Q: The target is a bacterial nucleotidyltransferase, with this sequence: MKLDTSSLSNAINSLEKAINYSKEHFASHPNDGIGLEVIRAGVIQNFEFTYEICWKMIKRWLDNNYSESYTIGFSRRQIFRAGAENLLIKDFELWLTFHELRNKTSHTYDPEIAEEIYNQAENFLREAELLLSSLEARND

The starting minibinder is: DIDDEYERFFLFQIDALSNFLENIENDEEDDAEMRRIARRFLRFLRPFFEKFAGFSPETQEAFRSFIKRFDEEQ

Structure prediction before any mutation:
């Protein structure tokens, strides 16, 4: 059964638009404190949604490629390691950084954590795009 | 205008959130975390929406409709 990658593709598109909007907004309004709170929260929300879809797509690919129950009981770390071993992702350590940041968002929009995620958002976007390409290339 | 930029961003985020949630309705375990993300974001937005009382009627209705959808799913 071929994977349906449309939800990942849509999430990536939304994240990219949020990042681009943020960059354009702060280029025009560099001292906008209200925008810092609201627009960054929007980028973080898109990061959170896209991150959840990414690991689920890796999990589904692994189960399709090995066996239906292959990833039962896997932690996120184990999912990303298996994804790297199967060449779905290339930079395992960077995905562990994304995992760590995602865990921190459960503590609301803490300004220090929000800044970390915002600074990593373009790196994450690029990695999510590479994952999508890998999944599409192997979707037979 | 900066207020217009905020309004467009709110609408974009509500639309993005709607699209995201439409794609997860068939998997209850996976749905729980994604719904938690959505609820936290909307709770964060609520005081900003109230602060920006000048948003157009269309934007106010979009936000209220989306919140009502979540209340029905509670």
């Amino acid at each position: 059964m071929k994977l349906d990658t449309s939800s990942l593709s849509n999430a990536i598109n939304s994240l990219e638009k949020a990042i681009n909007y943020s960059k354009e907004h702060f280029a025009s309004h560099p001292n906008d404190g209200i925008g810092l709170e609201v627009i960054r929260a929007g980028v973080i929300q898109n990061f959170e949604f896209t991150y959840e879809i990414c690991w689920k797509m890796i999990k589904r690919w692994l189960d399709n490629n090995y066996s239906e129950s292959y990833t039962i009981g896997f932690s996120r770390r184990q999912i990303f390691r298996a994804g790297a071993e199967n060449l779905l992702i290339k930079d395992f350590e960077l995905w562990l950084t994304f995992h760590e940041l995602r865990n921190k968002t459960s503590h609301t929009y803490d300004p220090e954590i929000a800044e970390e995620i915002y600074n990593q958002a373009e790196n994450f976007l690029r990695e999510a795009e590479l994952l999508l390409s890998s999944l599409e290339a192997r979707n037979d | 205008d900066i207020d217009d930029e905020y309004e467009r961003f709110f609408l974009f985020q509500i639309d993005a959130l709607s699209n995201f949630l439409e794609n997860i309705e068939n998997d209850e375990e996976d749905d729980a975390e994604m719904r938690r993300i959505a609820r936290r974001f909307l709770r964060f937005l609520r005081p900003f929406f109230e602060k920006f009382a000048g948003f157009s009627p269309e934007t106010q209705e979009a936000f209220r409709s989306f919140i009502k959808r979540f209340d029905e799913e509670q």

A: All structures and rankings here come from computed predictions, not from measurements of binding.

Q: How does a mutant with Y6R, D30Q and F41R fare?

A: It ranks lower than the starting template. Binder Arg6 pairs with target Asp32 but gives up the tyrosine's contacts with His25 and Gly35. Binder Arg41 likewise trades packing against target Ala41 and Gly42 for a salt bridge to Glu48, and D30Q loses a backbone hydrogen bond to target Lys56. The new charge pairs apparently fail to repay these losses.

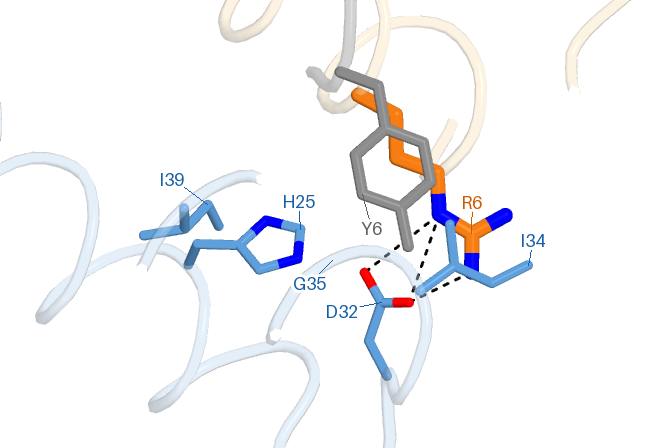
Y6R near target His25, Asp32 and Gly35, with the old side chain gray, the new one orange and target residues blue. These views use one predicted model apiece and draw its polar contacts as dashes; the text counts only contacts that most of the models share.

Q: What about F44L with F48A?

A: Predicted affinity falls. The two phenylalanines lie against target Glu37, Val38, Ala41 and Tyr109. Binder Leu44 retains only the Tyr109 contact, and Ala48 has no stable partner, so the smaller side chains probably leave too much surface uncovered.

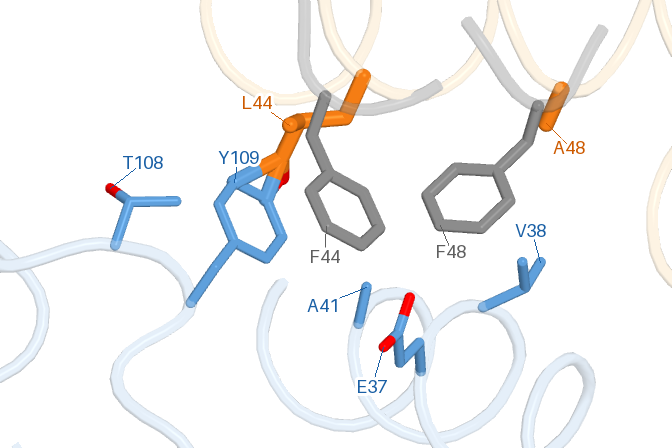
F44L and F48A beside target Glu37, Val38, Ala41 and Tyr109.

Q: And F41S, F44Y and K51R?

A: That is a large predicted gain, and this mutant becomes the template. Binder Ser41 leaves target Ala41 and Gly42, hydrogen-bonds to Gln45 and touches Phe49. The ring at binder position 44 shifts from target Glu37, Ala41 and Tyr109 onto Gln45. Binder Arg51 forms a salt bridge with target Glu37, where lysine has no lasting contact. Better polar pairing may explain the gain, but no single edit can be credited.

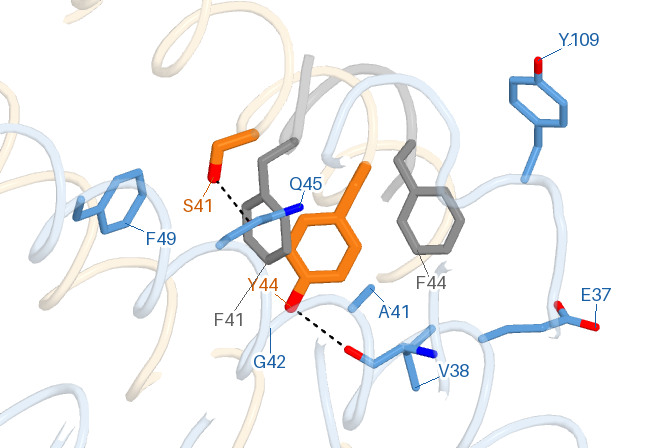
F44Y and F41S with target Glu37, Ala41, Gln45 and Phe49.

Q: What happens with D31L and Y44N?

A: The mutant ranks worse. Binder Leu31 cannot keep the aspartate's salt bridge to target Lys56, and binder Asp27 also loses its bridges to target Lys56 and Arg60. Binder Asn44 touches target Ala41 instead of Gln45. Both the missing charge pairs and the missing ring could matter.

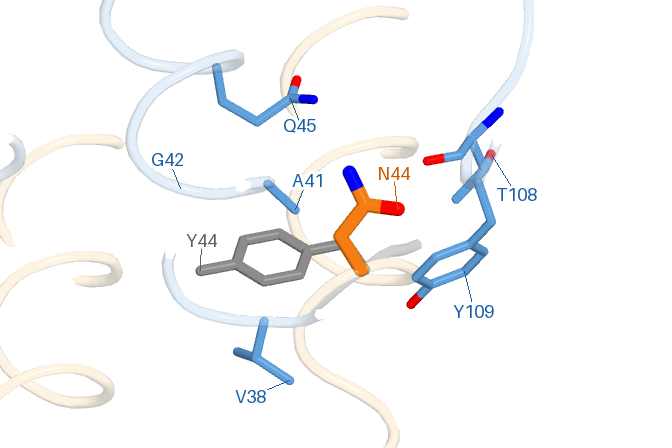
Y44N near target Val38, Ala41, Gly42 and Gln45.

Q: How do E5P, F12H and D27L compare with the template?

A: They come out behind in the prediction. Binder Pro5 lacks the glutamate's hydrogen bonds to target His25 and His29, and proline may disturb the helix. D27L removes salt bridges to target Lys56 and Arg60, though it still contacts the latter. Binder His12 preserves the old packing and adds a hydrogen bond to the backbone of target Ser14.

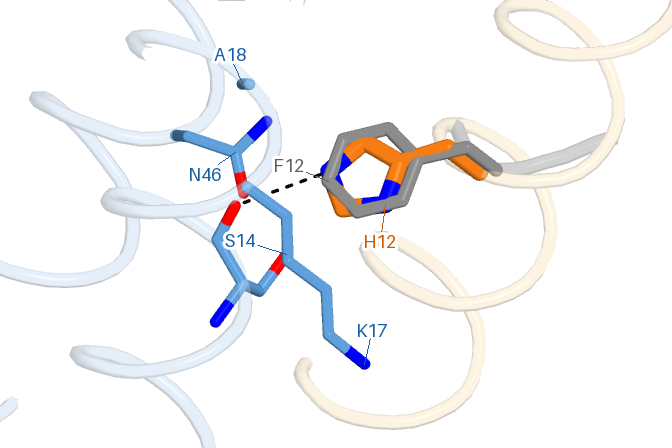
F12H beside target Ser14, Lys17 and Ala18.

Q: What do A16L and R51I do?

A: They bring a large predicted loss. Binder Leu16 rests against target Gln45, Asn46 and Phe49, where alanine only grazes the surface. Binder Ile51 touches target Ile34 but forfeits the Glu37 salt bridge. Losing that pair, or crowding around the leucine, may outweigh the added packing.

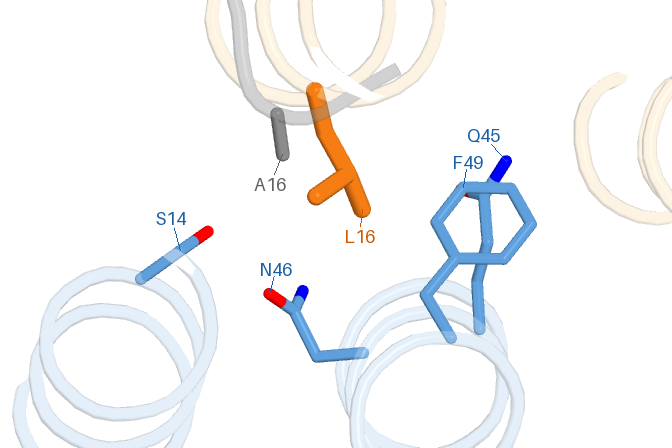
A16L among target Ser14, Gln45, Asn46 and Phe49.

Q: And E5D with R40M?

A: This mutant ranks lower. The shorter binder Asp5 still hydrogen-bonds to target His25 but no longer to His29. R40M removes a positive charge near target Arg102, yet also removes the salt bridge to Glu48, and methionine finds nothing to hold instead.

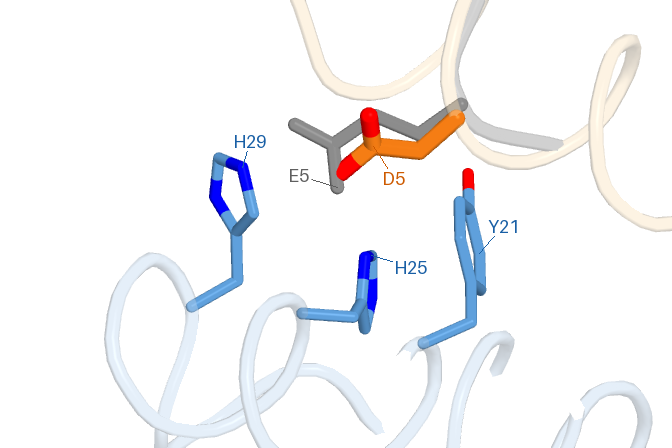
E5D with target Tyr21, His25 and His29.

Q: Where do F9W, M34Y and F52V land?

A: Behind the template in the prediction. Binder Trp9 picks up target Val38 but loses Ala18 and Gly42, suggesting that the larger ring sits differently. Binder Tyr34 adds contact with target Glu52, while F52V lets go of target Ile34. The salt bridge from binder Asp31 to target Lys56 also disappears.

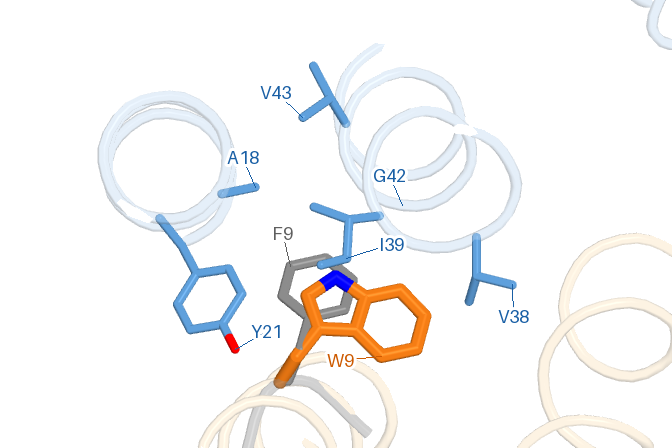
F9W among target Ala18, Tyr21, Val38, Ile39 and Gly42.

Q: What is the effect of D27N and E33K?

A: Predicted affinity drops. Neutral binder Asn27 hydrogen-bonds to target Arg60 in place of salt bridges to Lys56 and Arg60. Reversing the charge at binder position 33 swaps its partner from target Arg102 to Glu52, but puts the lysine near target Arg76, which probably repels it.

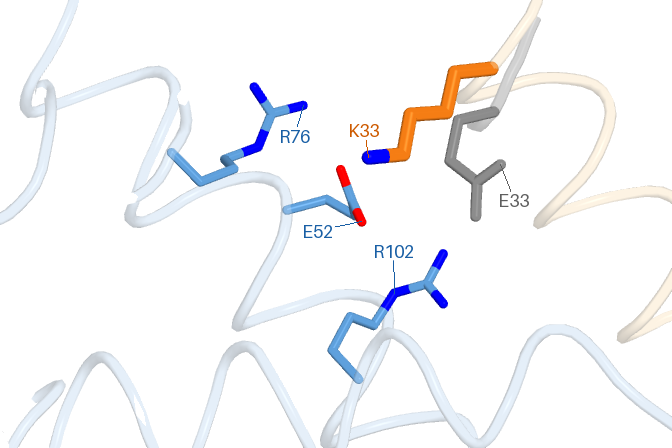
E33K near target Glu52, Arg76 and Arg102.

Q: How about I2H, F9M and S41W?

A: The mutant ranks far worse. I2H loses contact with target His25, and F9M gains it while leaving Ala18 and Gly42. Binder Trp41 lacks the serine's hydrogen bond to target Gln45 and its contact with Phe49. Bulk there may unsettle the fit, though the three effects cannot be separated.

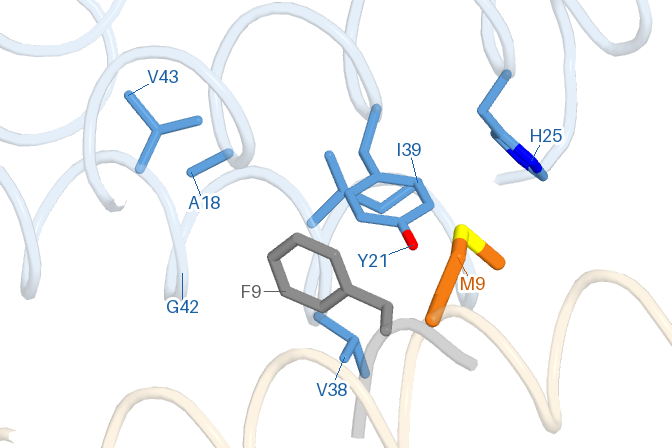
F9M with target Ala18, Tyr21, His25, Ile39 and Gly42.

Q: What comes of F12M and D27M?

A: Predicted affinity rises, and both edits join the template. Binder Met12 stays on target Lys17 and exchanges Ser14 and Ala18 for Tyr21. Binder Met27 lies against target Lys56, giving up the aspartate's salt bridges. Elsewhere, binder Tyr6 reaches target Val38, binder Asn23 meets target Ser7, and binder Tyr44 hydrogen-bonds to the backbone of target Gly42. The flexible methionines may let the helices settle more favorably.

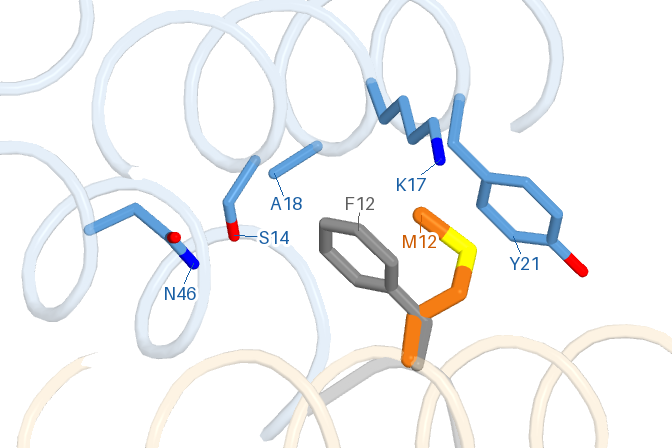
F12M beside target Ser14, Lys17, Ala18 and Tyr21.

Q: How does a mutant with A16V, I37K and R51Y rank?

A: Far lower. Binder Ile37 spans target Glu48, Phe49, Glu52 and Arg102, whereas lysine keeps only Glu52, as a salt bridge, and approaches the positive Arg76. R51Y drops the bridge to target Glu37, and binder Glu33 and Arg40 lose their bridges too. A16V adds contact with target Asn46, seemingly small compensation.

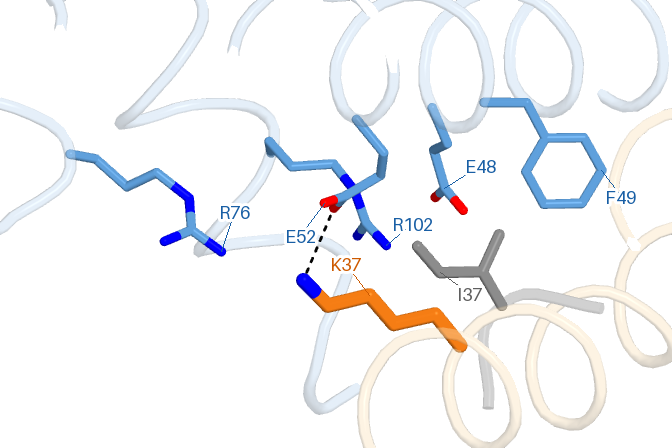
I37K among target Glu48, Phe49, Glu52, Arg76 and Arg102.

Q: And E5W with I37L?

A: That is a predicted loss. Binder Trp5 leans on target Tyr21 and His25 but makes none of the glutamate's hydrogen bonds. Binder Leu37 holds target Glu48 and Phe49 while losing Glu52 and Arg102. Aromatic packing appears to be a poor substitute for the polar network.

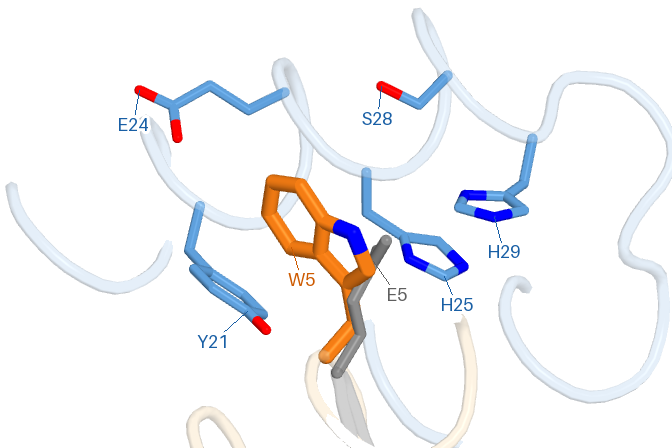
E5W near target Tyr21, His25 and His29.

Q: What if I37L comes with I2L and I24M?

A: The ranking is about level, and the template stays unchanged. Here binder Leu37 keeps all the isoleucine's partners, which points toward E5W as the cause of the previous loss. Binder Leu2 touches target His29 but no longer His25, and binder position 24 makes no persistent contact with either side chain.

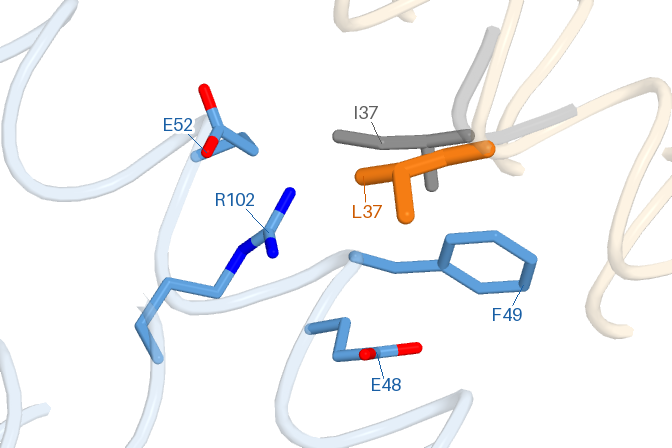
I37L with target Glu48, Phe49, Glu52 and Arg102.

Q: And I2L with R8V and F52V?

A: Predicted affinity falls sharply. Binder Leu2 again keeps only target His29, as in the level mutant, so suspicion rests on the other edits. R8V preserves contact with target Tyr21, F52V loses target Ile34, and binder Tyr44 parts from target Gly42. These changes do not fully explain so large a drop.

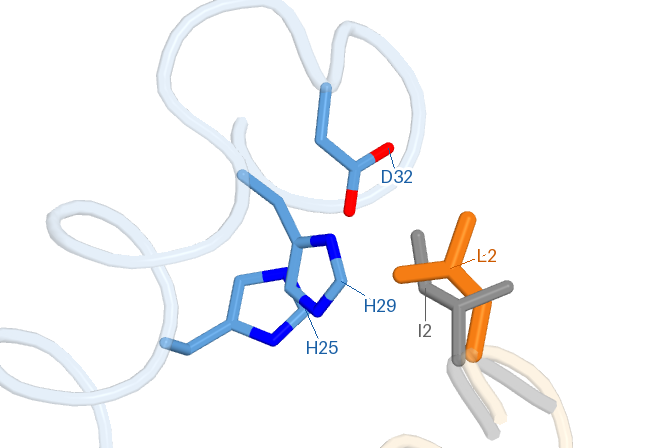
I2L beside target His25, His29 and Asp32.

Q: What do E5A and E33S give?

A: A mutant that ranks worse. Binder Ala5 retains the backbone hydrogen bond to target Tyr21 but loses His25 and His29. Binder Ser33 merely brushes target Glu52, with no salt bridge to Arg102. The bond between binder Ser41 and target Gln45 also goes, so lost polar pairing is a likely cause.

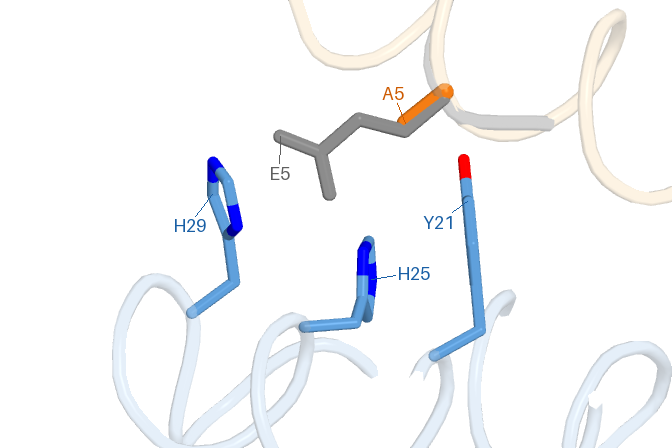
E5A near target Tyr21, His25 and His29.

Q: How do I2S, E5N and L17F fare?

A: They come out behind in the prediction. Binder Ser2 and Asn5 both lose target His25 and His29, and binder Ser41 again loses its hydrogen bond. Binder Phe17 adds target Gln45 to the leucine's contact with Phe49, apparently too little to compensate.

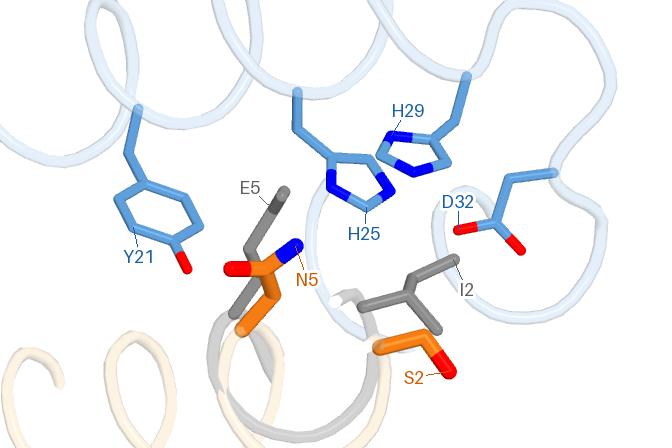
E5N and I2S with target Tyr21, His25, His29 and Asp32.

Q: Which design ranks highest overall?

A: The template carrying F12M, D27M, F41S, F44Y and K51R, which ranks far higher than the start and has a confidently predicted interface. Its sequence is: DIDDEYERFFLMQIDALSNFLENIENMEEDDAEMRRIARRSLRYLRPFFERFAGFSPETQEAFRSFIKRFDEEQ

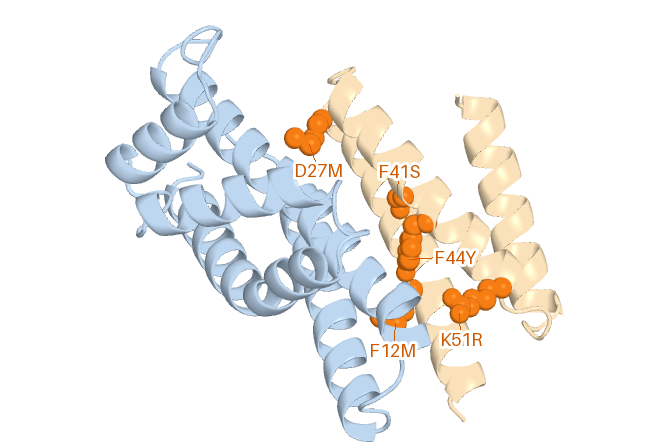
The final complex, with the target pale blue, the binder pale orange and side chains that differ from the start as orange spheres.

Q: What does this target want from a binder?

A: On the binder's first helix, the predictions favor Glu5, which has the reach to hydrogen-bond to target His25 and His29. Every mutant replacing it ranks lower, although each carries other edits too. They also favor aromatic Tyr6 and Phe9 against the target surface around Val38 and Ile39, methionines at binder positions 12 and 27, and perhaps a small residue at 16.

Further along the binder, they favor isoleucine or leucine at 37 over target Phe49, and the combination of small polar Ser41, aromatic Tyr44 and positive Arg51, facing target Gln45, Gly42 and Glu37. Binder Phe48 and Phe52 cover target Val38 and Ile34, while binder Asp31, Glu33 and Arg40 pair with target Lys56, Arg102 and Glu48, respectively.

With the caution that edits always come in groups, the predictions argue against putting positive charge at binder positions 6, 37 or 41, shrinking the rings at 48 or 52, or giving up the salt bridges at 31, 33, 40 and 51.